Scientist: The target is a DUF1292 domain-containing protein from Clostridiaceae, possibly just one domain of it: MKDKIYSFRNENGDLLSYIVKEQLSVNSNDYIIMTPEKNKSKIEVYKYNYDEDNEALELVDDEKTIKMLKTISKVM

The starting nanobody, numbered sequentially along the chain: QVQLQESGGGLVQAGGSLRLSCAASGNILKDDTMGWYRQAPGKEREFVAAIDPDGLTAYADSVKGRFTISRDNAKNTVYLQMNSLKPEDTAVYYCASLNSGYWGQGTQVTVSS

Colleague: All the structures and outcomes we discuss are computed predictions rather than measurements.

Scientist: The binder's T57, in CDR2, makes a backbone-to-backbone hydrogen bond with the target's N27. Verdict on T57L?

Colleague: Predicted neutral, so the baseline, our best design so far, stays. Leucine keeps that bond, which probably depends little on the side chain. Elsewhere, the binder's D52 loses its salt bridge to target K64.

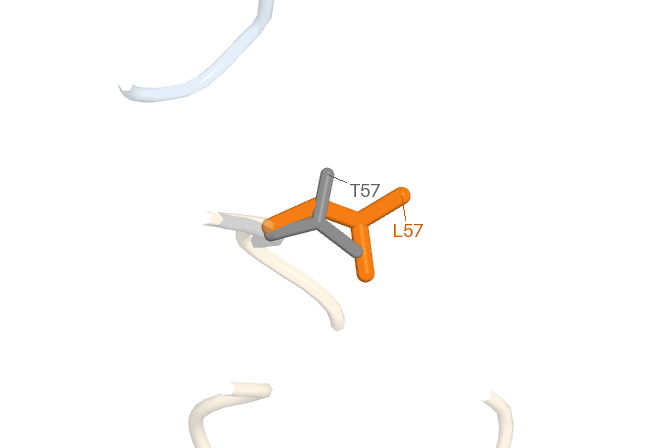
T57L, with the old side chain gray and the new one orange; target residues, blue in these close-ups, are too distant to appear here. Only one of the repeated predictions is pictured each time, with dashes for its possible hydrogen bonds; the discussion ignores those that don't recur across predictions.

Scientist: Binder Y59 pairs its backbone with S25 in the target's strand. Briefly: Y59N and binding?

Colleague: It's predicted to improve it, and becomes the baseline. N59 keeps the pairing, while binder Y37 loses a hydrogen bond to target I72, and binder E44 and D52 lose salt bridges to target K74 and K64. The contacts don't explain the gain.

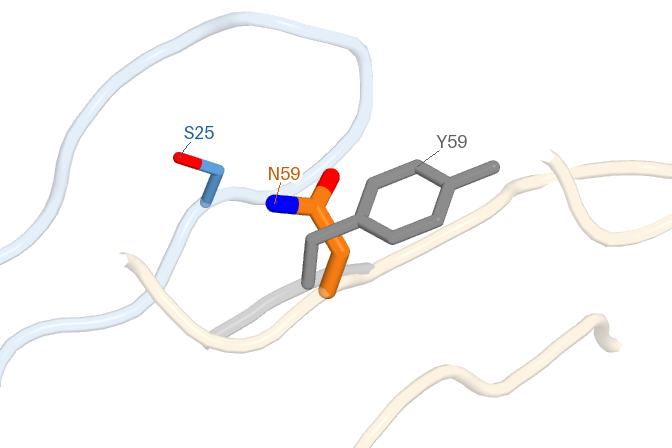
Y59N beside target S25.

Scientist: N99, in the binder's CDR3, only grazes target T71. True or false: N99V would boost affinity.

Colleague: False; predicted affinity stays level, and we keep N99. Valine makes no lasting target contact, though the bridge from binder D52 to target K64 returns. This position seems peripheral.

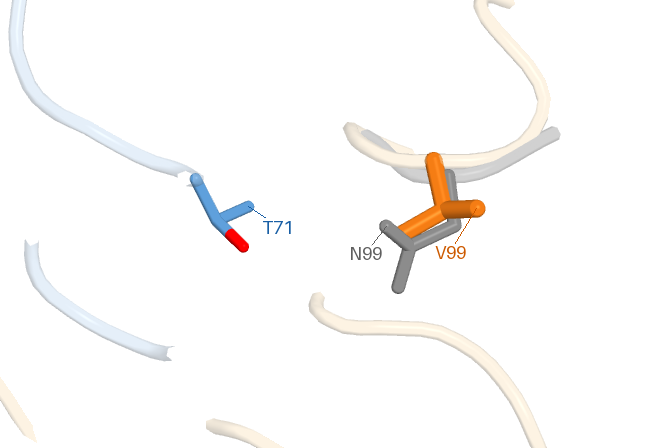
N99V near target T71.

Scientist: Binder L98 rests against T71 on the target's helix. Is L98E predicted to strengthen or weaken binding?

Colleague: Neither, so the baseline holds. Glutamate also lies against T71, suggesting the spot is open enough to tolerate a charge.

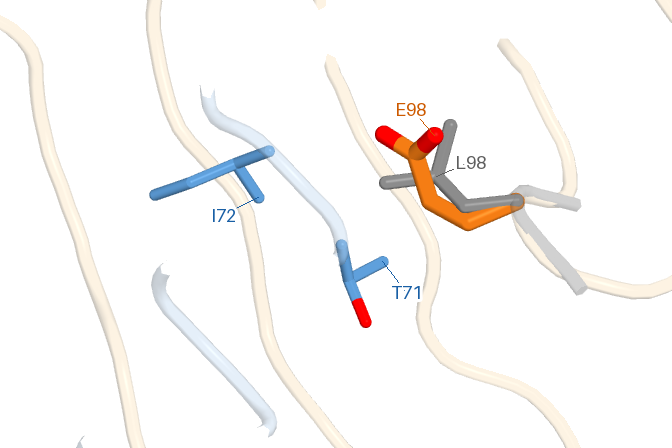
L98E with target T71 and I72.

Scientist: Back to binder N59 and its backbone bond to target S25. What's N59T likely to do to binding?

Colleague: Likely nothing, so N59 stays. The backbone bond survives again. Binder Y37 and F47 gain target contacts while T33 and D52 lose theirs on the helix, which may be an even trade.

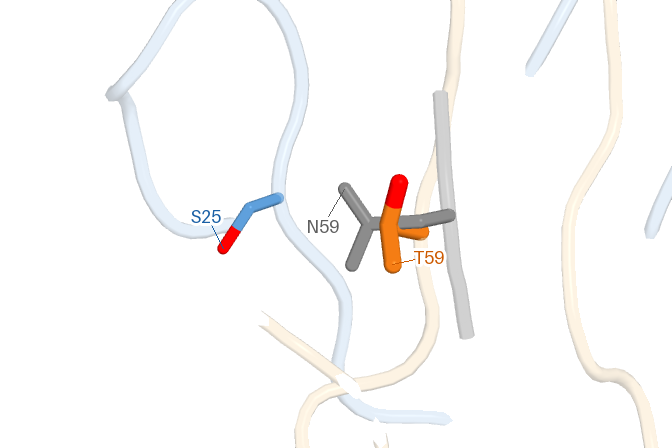
N59T beside target S25.

Scientist: Binder D52 touches target M68, D54 forms a salt bridge with target K64, and T57 bonds to target N27. Verdict on D52S, D54Y and T57S together?

Colleague: Strongly detrimental in the prediction, so we drop them. No reliable bound arrangement emerges. Removing both acids near target K64 might matter, but no single swap can be blamed.

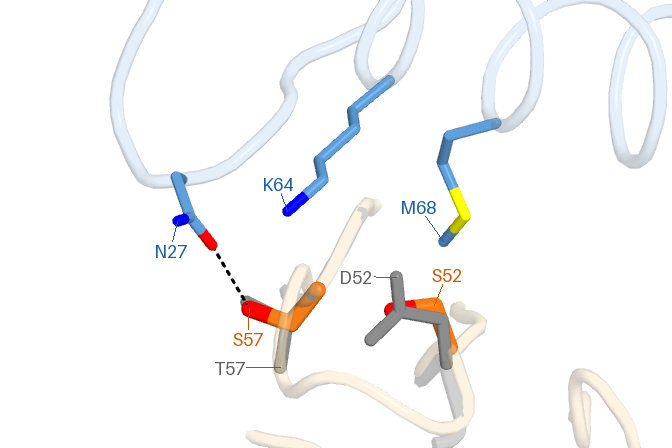
T57S and D52S with target N27, K64 and M68.

Scientist: Binder A58 nestles against target V26 and M68, N59 pairs with target S25, and N99 brushes target T71. Briefly: A58I with N59R and N99D, and binding?

Colleague: They're predicted to impair it severely, and the baseline stands. The model can't place this binder with confidence. Isoleucine may crowd the space between the target's strand and helix, though the other swaps could contribute.

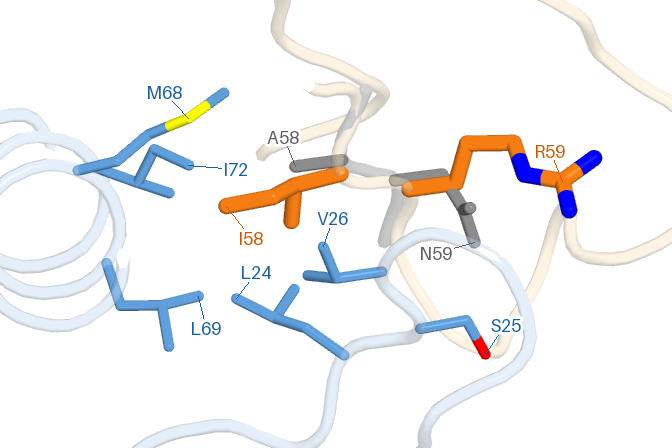
A58I and N59R with target L24, S25, V26, M68, L69 and I72.

Scientist: Binder D54 lies against target K64 and pairs with its charge. True or false: D54W alone would boost affinity.

Colleague: False; predicted affinity stays level, and D54 remains. Tryptophan finds no steady partner, and binder L56 also leaves target K64. The salt bridge appears dispensable.

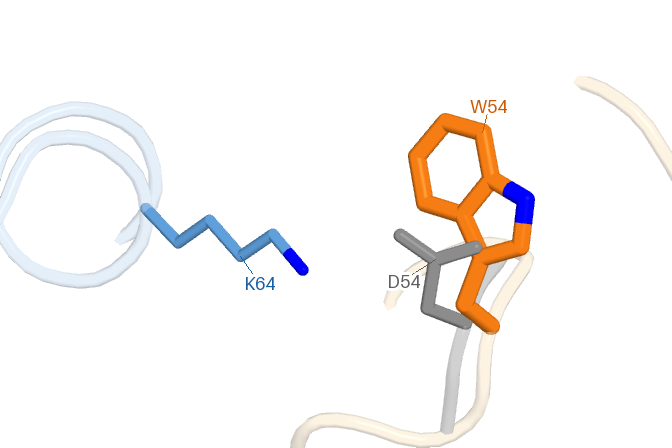
D54W near target K64.

Scientist: Take that same aspartate, bridged to target K64. Is D54V predicted to strengthen or weaken binding?

Colleague: Weaken it, so we pass it over. The binder's placement becomes uncertain. Lost charge alone can't explain that, since tryptophan is tolerated. Perhaps valine, branching close to the backbone, suits this CDR2 turn poorly.

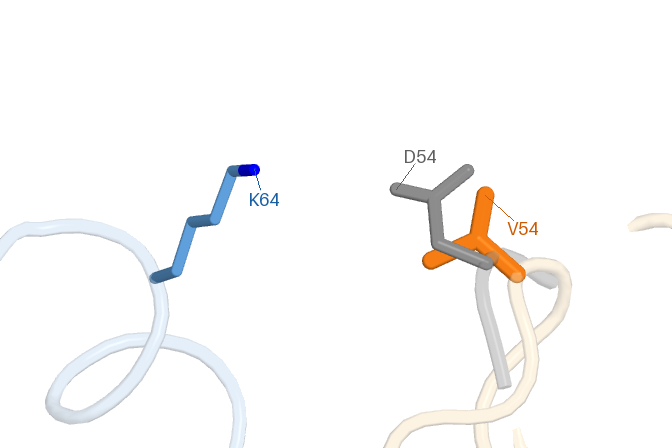
D54V near target K64.

Scientist: Binder A58 sits against target V26 and M68. What's A58K likely to do by itself?

Colleague: Likely diminish binding sharply, so alanine stays. There's no dependable model of the complex. A long, charged side chain probably can't fit this tight, greasy spot beside the paired backbones.

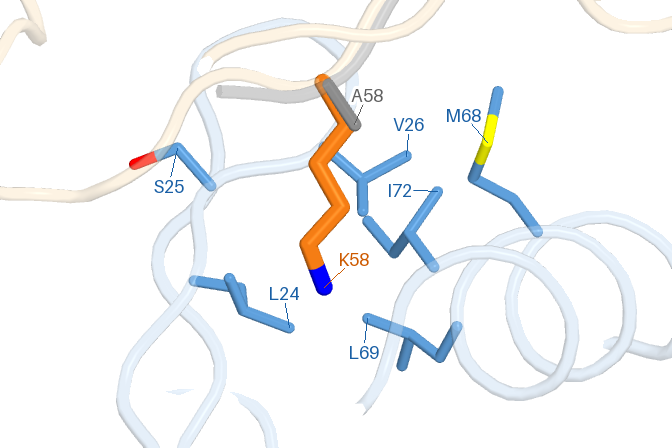
A58K laid onto the earlier design's pose, with target L24, S25, V26, M68, L69 and I72.

Scientist: Binder I51 makes only glancing contact with target M68. Verdict on I51Y?

Colleague: Predicted detrimental, and we keep the baseline. Tyrosine hardly reaches M68 either. Binder Y37, T57 and D61 gain hydrogen bonds, but T33 comes off target M68 and L56 off target V26. The ring may shift CDR2, although the contacts give no clear reason.

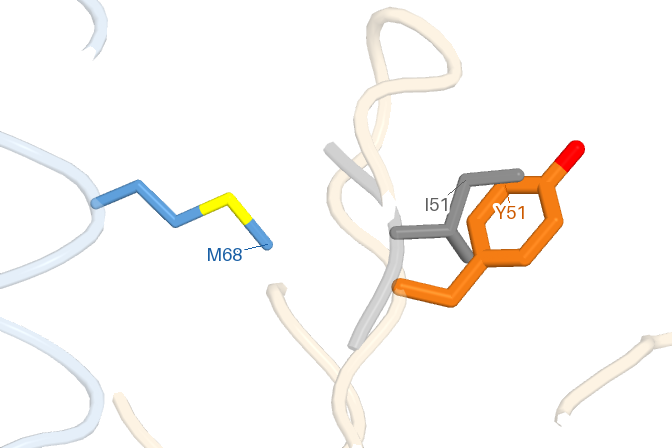
I51Y near target M68.

Scientist: Next door, binder D52 leans on target M68. Briefly: D52Y and binding?

Colleague: It's predicted to improve it, giving a new baseline. Y52 hydrogen-bonds to the backbone of target M68 and packs against M68 and I72. Binder A50 also meets I72, and Y37 bonds to I72's backbone and touches target K74. Some contacts go, including binder D54's salt bridge. Tyrosine plausibly suits this helix because its ring covers hydrophobic side chains while its hydroxyl reaches the backbone.

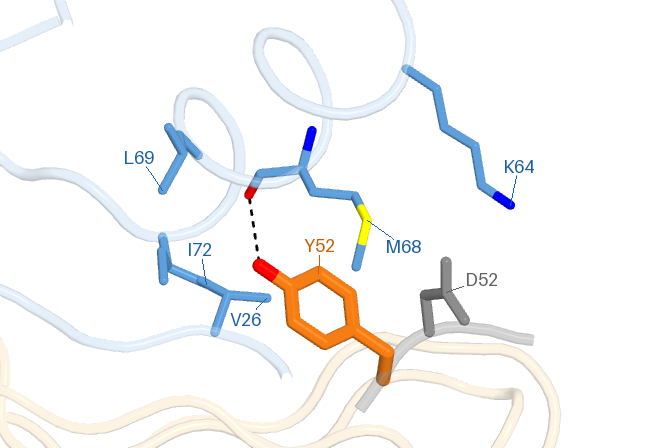
D52Y with target V26, K64, M68, L69 and I72.

Scientist: Binder I51 now has no steady target contact, L56 touches target N27, and T57 pairs with N27's backbone. True or false: I51E, L56M and T57K together would boost affinity.

Colleague: True, predicted affinity goes up, and all three enter the baseline. E51 stays out of contact, M56 reaches target M68 as well as N27, and K57 keeps the pairing and adds hydrogen bonding from its backbone to N27. Flexible methionine may help span the target's loop and helix, but the credit belongs to the set.

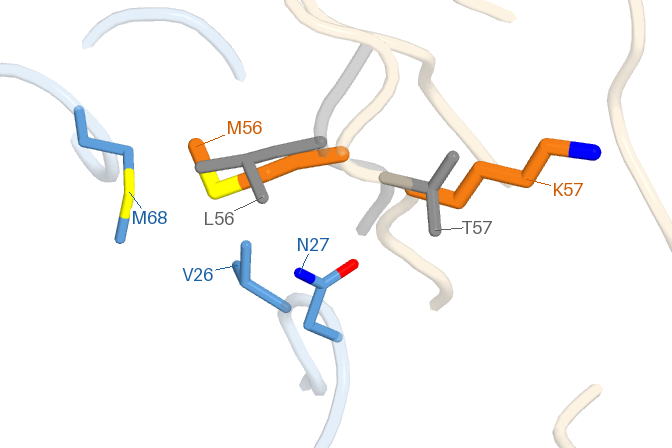
T57K and L56M with target V26, N27 and M68.

Scientist: In this baseline, binder A58 contacts target V26. Is A58F predicted to strengthen or weaken binding?

Colleague: Weaken it greatly, so A58 is retained. No convincing bound position is found. Phenylalanine is hydrophobic yet fares as badly as lysine, which points to size as the problem.

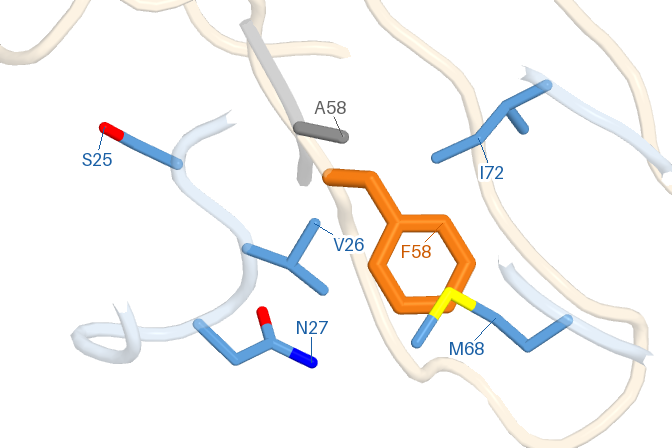
A58F with target S25, V26, N27, M68 and I72.

Scientist: Binder T33, in CDR1, packs against target T71, K57 bonds to target N27, and N99 skims T71. What are T33L, K57F and N99D likely to do together?

Colleague: Likely diminish binding a great deal, so the baseline is unchanged. L33 adds contact with target M68, F57 keeps the bonds and lies against N27, and D99 remains marginal. Binder D54 and M56 gain contacts too. However, binder Y52 loses its hydrogen bond to M68 and its packing on target I72, and Y37 leaves target K74. Leucine might displace Y52, but these swaps aren't separated.

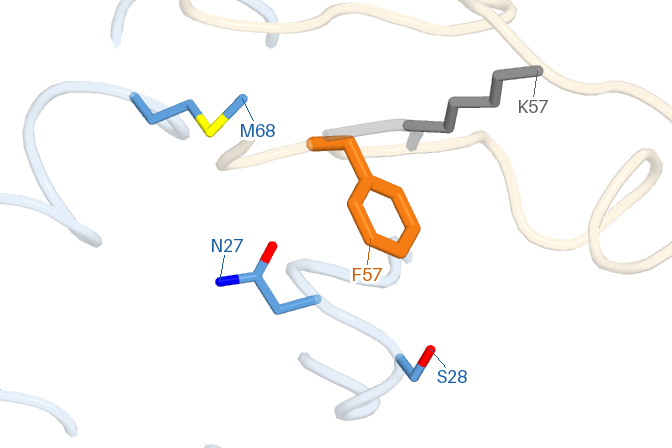
K57F with target N27, S28 and M68.

Scientist: Binder L98 now touches target T71 and I72. Verdict on L98G?

Colleague: Predicted neutral, so leucine stays. Glycine scarcely meets T71, but binder Y37 picks up packing on target I72, and W103 on target K74. That may compensate, and as with glutamate, leucine looks optional here.

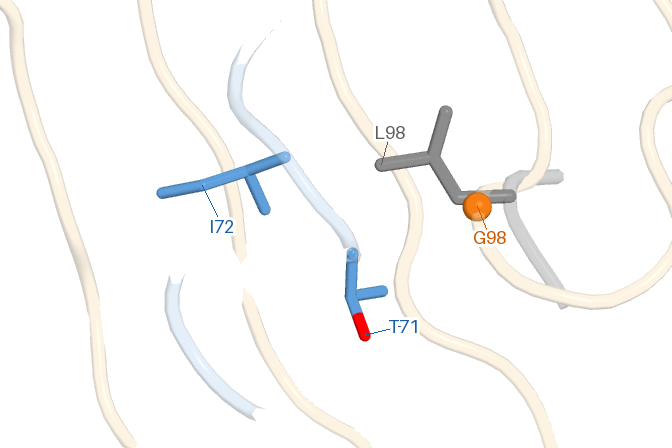
L98G with target T71 and I72.

Scientist: Which design comes out best overall?

Colleague: The one carrying I51E, D52Y, L56M, T57K and Y59N. It's predicted to bind far better than the start, with a confidently modelled interface: QVQLQESGGGLVQAGGSLRLSCAASGNILKDDTMGWYRQAPGKEREFVAAEYPDGMKANADSVKGRFTISRDNAKNTVYLQMNSLKPEDTAVYYCASLNSGYWGQGTQVTVSS

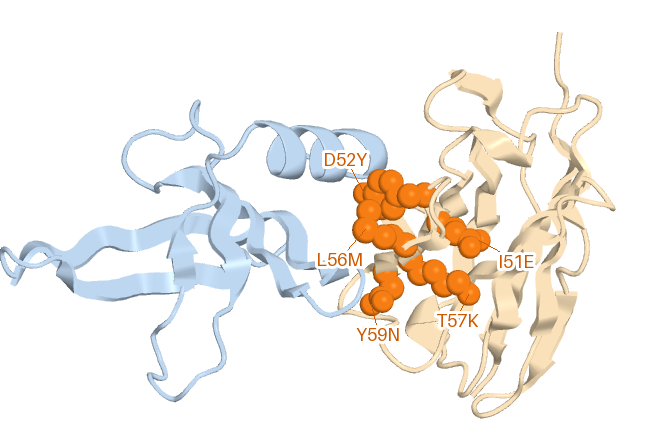
The whole final complex, with the target pale blue, the binder pale orange and side chains that differ from the start as orange spheres.

Scientist: So what does this target want from a binder?

Colleague: The predictions favor backbone pairing along its strand and adjoining loop, with binder positions 57, 59 and 61 meeting target N27, S25 and Q23. Side chains can vary at 57, and asparagine or threonine is preferred to tyrosine at 59. Between those two, position 58 should stay alanine, tucked against target V26.

They also favor covering the helix at target M68, T71 and I72. Tyrosine at binder 52 supplies both packing and a hydrogen bond, supported by T33, Y37, F47 and A50. M56 touches the helix too, though it's favored only as a set with E51 and K57. Binder 98 and 99 tolerate the single swaps tried, and the salt bridges to target K64 seem expendable.

The predictions argue against bulk at binder 58, valine at 54, tyrosine at 51, and combinations that pull Y52 from its place on the helix.